# Mutations in a minibinder against a DUF5678 protein

The target is a DUF5678 domain-containing protein from Acidobacteriota.

Target sequence: MATLEQIINEARALTPAERRRLHQVLERELEQPAPAKESKPAYPTHEQERAWLEAHRDEYLGEWVALDGDRLLAHGPDARKVYEAARAKGVEAPFVERVQPKVDAFMGGWL

Starting binder sequence: SKKYLGPLTEEERIFIRNRLRIISILLKNGLIKSISQAEELFRKLDDIIENYPGASAADFEQAITLRNALSNRYRELIKAAQ

A model of the two together, with the target as the first chain:
Amino acid sequence: MATLEQIINEARALTPAERRRLHQVLERELEQPAPAKESKPAYPTHEQERAWLEAHRDEYLGEWVALDGDRLLAHGPDARKVYEAARAKGVEAPFVERVQPKVDAFMGGWL
Amino acid sequence: SKKYLGPLTEEERIFIRNRLRIISILLKNGLIKSISQAEELFRKLDDIIENYPGASAADFEQAITLRNALSNRYRELIKAAQ
């Protein structure tokens, strides 16, 4: 009950004034740095990793995978162990994801 | 593997949970509107992932899940800026 769904529902129940205040607080948290500049992206978009998942989804369904480009670094039932195994291979920021059925992966893992 | 290996204090657990909840709210309600905003949230999630090995399995998994959701939103923001 003290879940993500409960927090979302509480936000929807706020008065207009309370929603504006919440929005201002959250905006302040997001905008602590200077306004965005037209700079190159600092983070990868993981196109190769996402393509790998599409190609191998059925093979690893229900497991966690750690990827670097088109390389599978580790897989297994424990996310932290998979993450740590990938880092042990020298990849500082591996792409880690639990492999879910294609239709439900986004909706089920979003929140 | 990281610089802090001990169990978390109650304050650290609350800090992690609250950060994950706030980021989830931002993602679900479409409140991440700029590349710079998304990049700041990546730093906050990566801090949890990299620097809190004592976090629960559930919180670690949620941090990873939110990072992947944020990555999807980030891709949209990059495309929109082209």

All structures and binding outcomes described here are computed, not measured.

## S71T

S71T, in the binder's third helix, makes the modelled interaction stronger. Ser71 hydrogen-bonds to target Arg50, whereas Thr71 packs against target Thr45. The added methyl group probably provides a useful nonpolar surface, although binder Ile64 loses its contact with target Trp64 in this model. This candidate becomes the baseline.

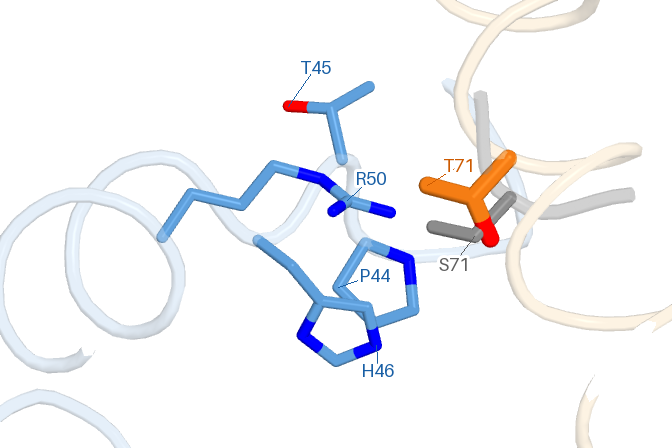
S71T near target Pro44, Thr45, His46 and Arg50, with the old side chain in gray, the new one in orange and target residues in blue. Throughout, dashed lines are the polar contacts of just the one model drawn; the description keeps to bonds found in a majority of the models.

## I22T

With I22T in the first helix, predicted binding is stronger. Ile22 has no consistent partner, while Thr22 rests against target Glu29, where a small polar side chain may fit better. Elsewhere, binder Asn68 gains a hydrogen bond to target Glu97 and binder Asn72 loses one to target Arg50. The baseline now carries S71T and I22T.

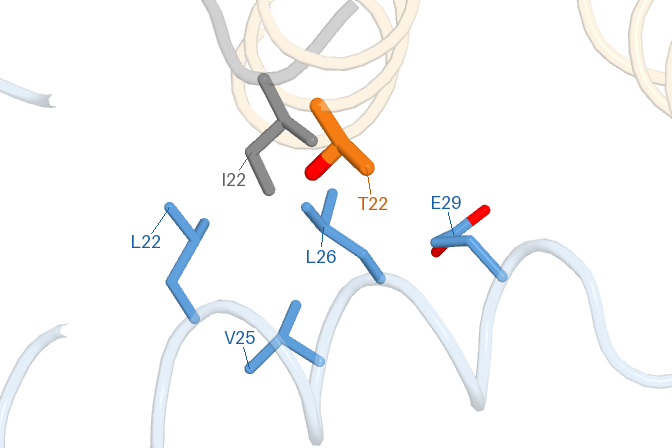
I22T beside target Leu22, Val25, Leu26 and Glu29.

## F60V

The calculation heavily disfavors F60V, in the third helix. The Phe60 ring lies across target Ala79, Arg80 and Tyr83, but valine reaches only Arg80. The binder shifts, and a new salt bridge from its Glu50 to target Arg87 fails to compensate. This patch seems to need a broad hydrophobic side chain.

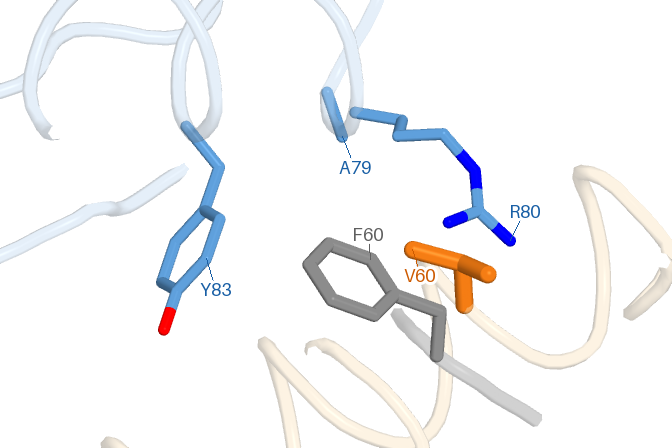
F60V with target Ala79, Arg80 and Tyr83.

## R67A

R67A, also in the third helix, weakens the modelled interaction. Arg67 only grazes target Tyr43 and His46, and alanine makes no lasting contact. Binder Asn68 gains a backbone hydrogen bond to target Arg50. These small differences do not explain the decline.

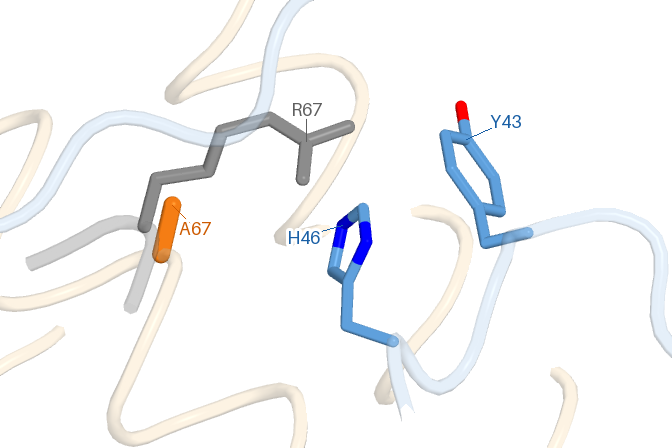
R67A near target Tyr43 and His46.

## K28F

Predicted binding is essentially unchanged by K28F, in the first helix. Lys28 has no regular partner in the baseline, and phenylalanine packs against target Ile8. The pairing is chemically sensible but brings no clear benefit, so lysine stays.

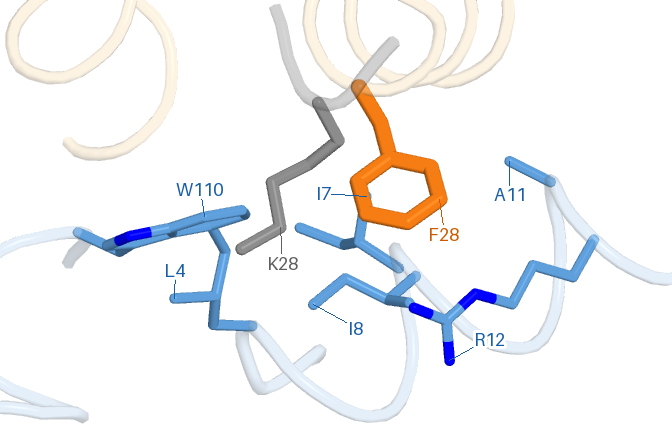
K28F among target Leu4, Ile7, Ile8, Ala11, Arg12 and Trp110.

## Q37N

The calculation is largely indifferent to Q37N, in the second helix. Gln37 brushes target Leu30 and Gln32, and the shorter amide is similarly loose against Val25, Arg28, Glu29 and Gln32. New contacts elsewhere, including a salt bridge from binder Glu40 to target Arg28, yield no net gain. The mutation is not kept.

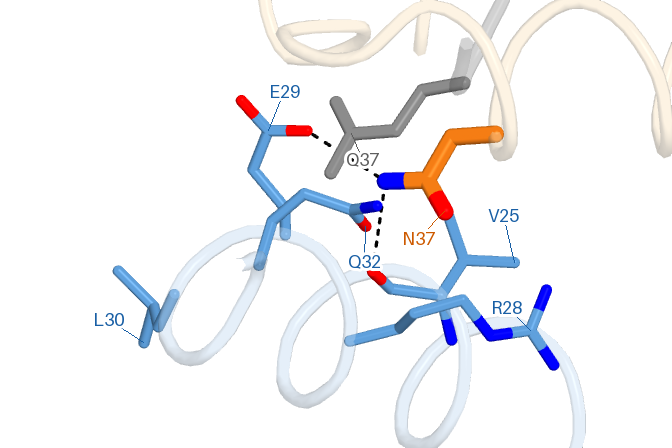
Q37N beside target Val25, Arg28, Glu29, Leu30 and Gln32.

## R75N

R75N, in the third helix, makes predicted binding much weaker. Arg75 packs on target Thr45 and hydrogen-bonds to its backbone, while lying near the like charge of target Arg50. Asparagine retains only the packing. The binder moves, separating its Tyr74 from target Thr45 and its Ile78 from target Pro41. Asparagine's low helix propensity may contribute.

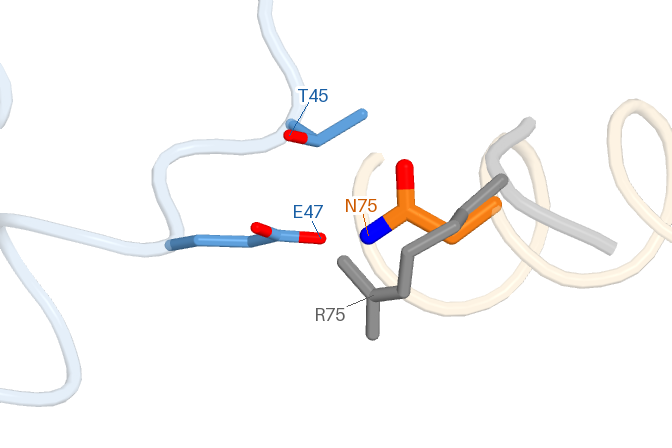
R75N with target Thr45 and Glu47.

## I49V

With I49V in the second helix, the modelled interaction stays about level. Valine packs against target Tyr83 as isoleucine does, suggesting that a slightly smaller branched hydrocarbon suffices. Binder Asn68 loses its hydrogen bond to target Glu97 without evident cost. The baseline keeps isoleucine.

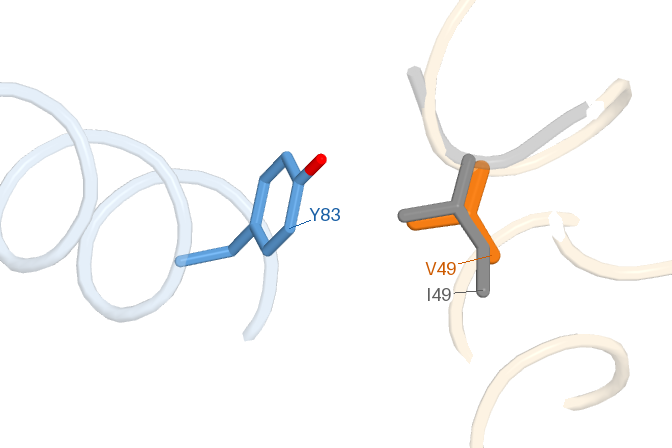
I49V against target Tyr83.

## R67E

R67E leaves predicted binding about the same. The faint contacts with target Tyr43 and His46 disappear, the binder repositions, and its Arg75 stops packing on target Thr45. Since glutamate is tolerated, positive charge at position 67 appears unnecessary. A long polar side chain may serve better than alanine, though the contacts do not show why. Arg67 remains.

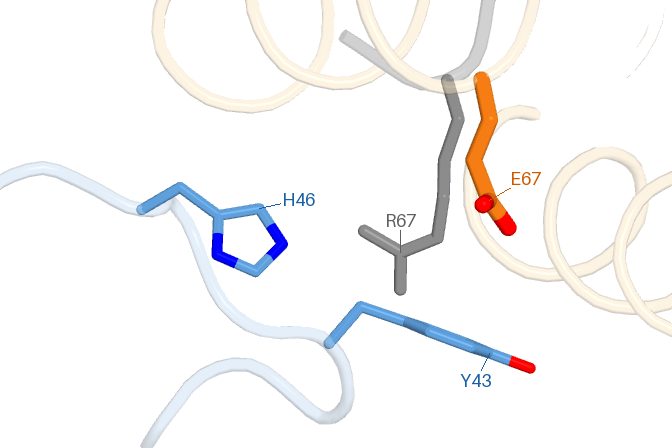
R67E near target Tyr43 and His46.

## Y74R

The modelled interaction gets far weaker with Y74R, in the third helix. Tyr74 packs against target Pro41, Tyr43 and Thr45 and hydrogen-bonds to the backbone of Ala42 and Tyr43. Arginine preserves only the packing on Tyr43. In the altered pose, binder Asn68 leaves target Phe95 and binder Ile78 leaves target Pro41. A flexible, charged chain apparently cannot replace the ring and hydroxyl along this loop.

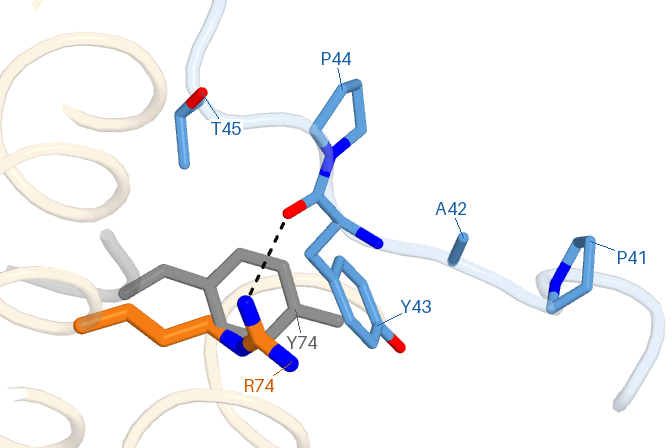
Y74R along the target loop from Pro41 to Thr45.

## R75A

R75A is neither favored nor disfavored by the calculation, and is not adopted. Alanine still packs on target Thr45, giving up both the backbone hydrogen bond and the unfavorable proximity of like charges. Binder Asn72 regains its hydrogen bond to target Arg50, while binder Tyr74 loses contact with Thr45. Arginine is therefore dispensable, and the R75N result probably reflects something about asparagine itself, such as its poorer fit in a helix.

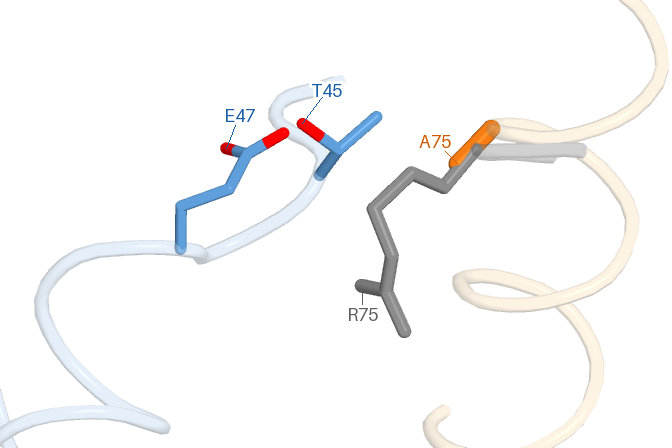
R75A with target Thr45 and Glu47.

## E39A

Predicted binding is much weaker for E39A, in the second helix. Glu39 hydrogen-bonds to the backbone of target Ala42 and packs against Tyr43. Alanine cannot form that side-chain bond and scarcely reaches Tyr43, and the binder shifts. Glutamate likely helps hold the same loop that binder Tyr74 engages.

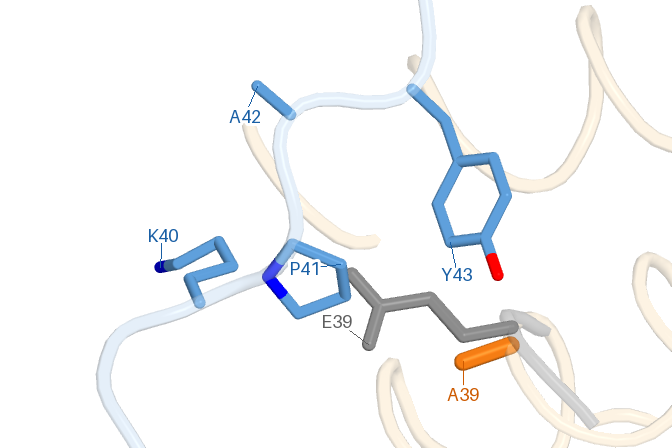
E39A beside target Lys40, Pro41, Ala42 and Tyr43.

## Y74L

Y74L is strongly disfavored by the calculation. Leucine keeps the packing on target Tyr43 but loses the backbone hydrogen bonds and the contacts with Pro41 and Thr45. As the pose changes, binder Thr71 and Ile78 also release the loop. Together with Y74R, this suggests that neither length nor hydrophobicity alone reproduces tyrosine's shape and hydrogen bonding.

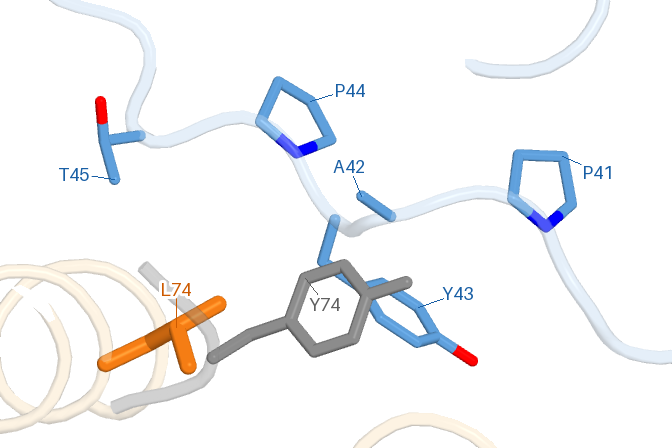
Y74L along the target loop from Pro41 to Thr45.

## E61D

E61D, in the third helix, gives weaker predicted binding. Both acids pack against target Trp64, but with aspartate the binder shifts and its Asn68 loses contact with target Phe95. The charge is conserved, so the shorter reach or lower helix propensity is the likelier cause.

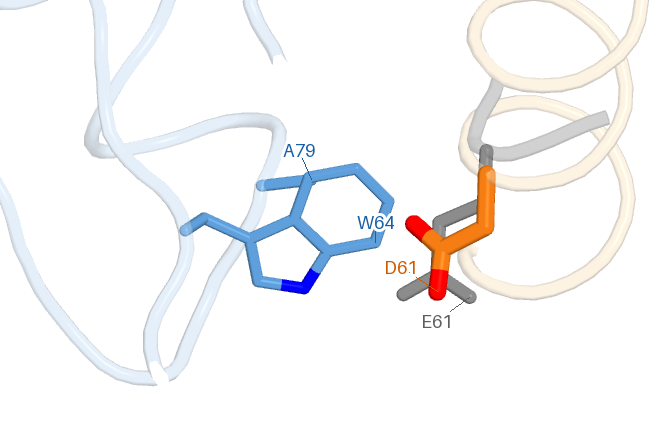
E61D near target Trp64 and Ala79.

## E61G

With E61G, the modelled interaction gets much weaker. The candidate has no reliably predicted binding arrangement, so its contacts cannot be interpreted. Glycine removes the side chain that lay against target Trp64 and may also loosen the helix.

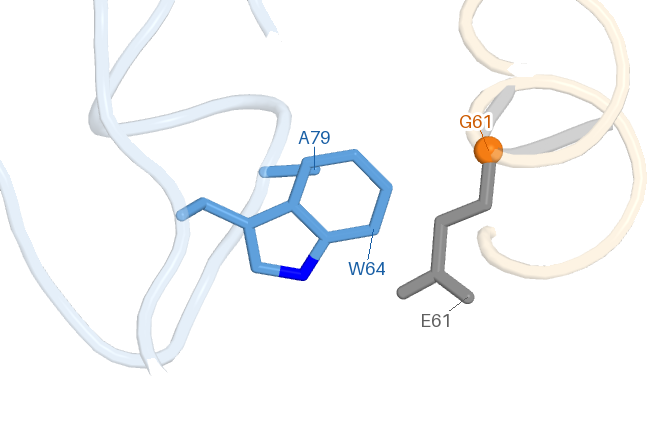
E61G laid onto the baseline's pose, with target Trp64 and Ala79.

## E61S

E61S also leaves predicted binding far weaker. Serine still touches target Trp64, but the binder settles differently. Its Asn68 loses the hydrogen bond to target Glu97 and its Arg75 the one to the backbone of target Thr45, and new packing from the first two helices does not make up the difference. Every replacement tried for Glu61 is shorter and less suited to a helix, and either property could matter.

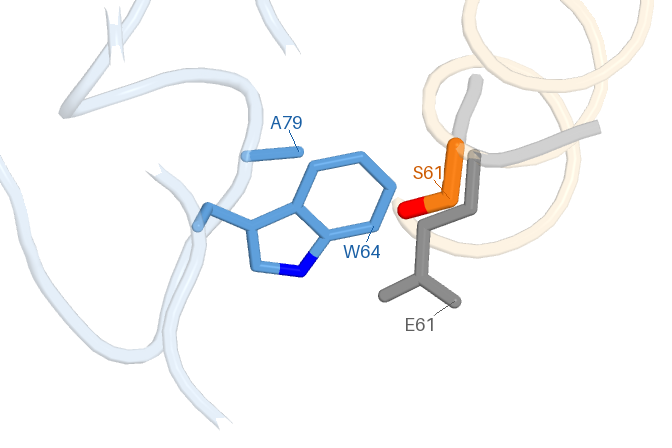
E61S near target Trp64 and Ala79.

## I49Q

The calculation strongly disfavors I49Q. Glutamine still meets target Tyr83, but the binder shifts, and the backbone hydrogen bond to target Arg80 passes from binder Tyr52 to Pro53. Given that valine is tolerated, this site appears to prefer a compact nonpolar side chain to a polar amide.

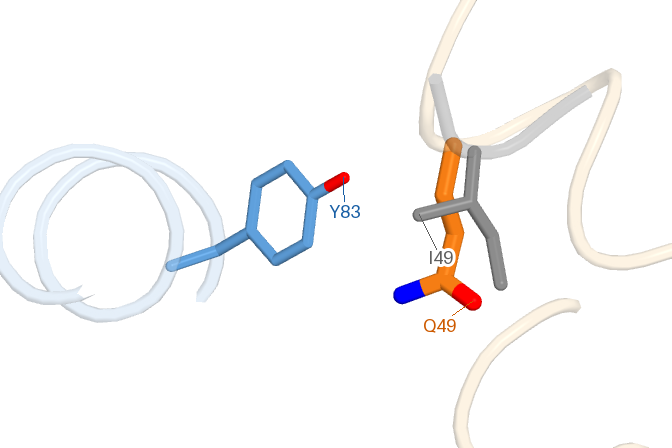
I49Q against target Tyr83.

## The resulting design

The best design combines S71T and I22T. Its predicted binding is stronger than that of the starting binder, and its interface is modelled with confidence.

Final binder sequence: SKKYLGPLTEEERIFIRNRLRTISILLKNGLIKSISQAEELFRKLDDIIENYPGASAADFEQAITLRNALTNRYRELIKAAQ

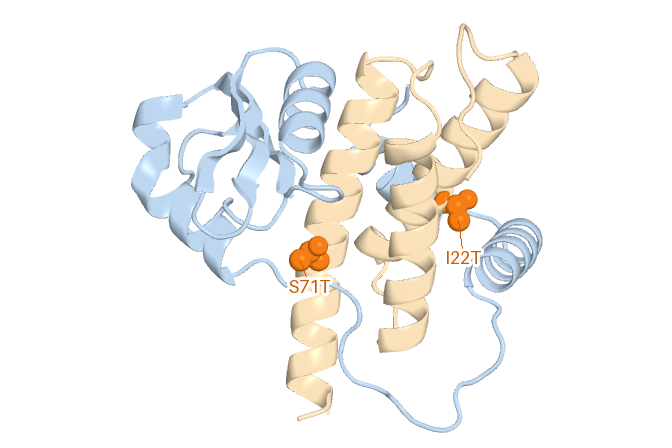
The whole final complex, with the target in pale blue, the binder in pale orange and the side chains that differ from the start as orange spheres.

## What the predictions favor

Along the target loop from Pro41 to Thr45, the predictions favor binder Tyr74 and Glu39, which both combine packing with hydrogen bonds to the target backbone, and a threonine at 71. Against target Ala79, Arg80 and Tyr83, they favor the large ring of binder Phe60, with isoleucine or valine at 49 beside Tyr83. Glutamate is the preferred residue at binder position 61, against target Trp64, and threonine improves on isoleucine at 22, against target Glu29.

Binder Ile64 and Asn68 engage the target's strands, and the backbone of binder Tyr52 and Ala55 bonds to target Arg80, but these positions are untested by mutation. There is latitude for phenylalanine at 28, asparagine at 37, glutamate at 67 and alanine at 75, though none offers a predicted gain.

The calculations argue against shortening Glu39, Phe60 or Glu61, replacing Tyr74 with arginine or leucine, and placing glutamine at 49, alanine at 67 or asparagine at 75. New contacts alone are a poor guide, since several candidates gain them while predicted binding stays level or weakens.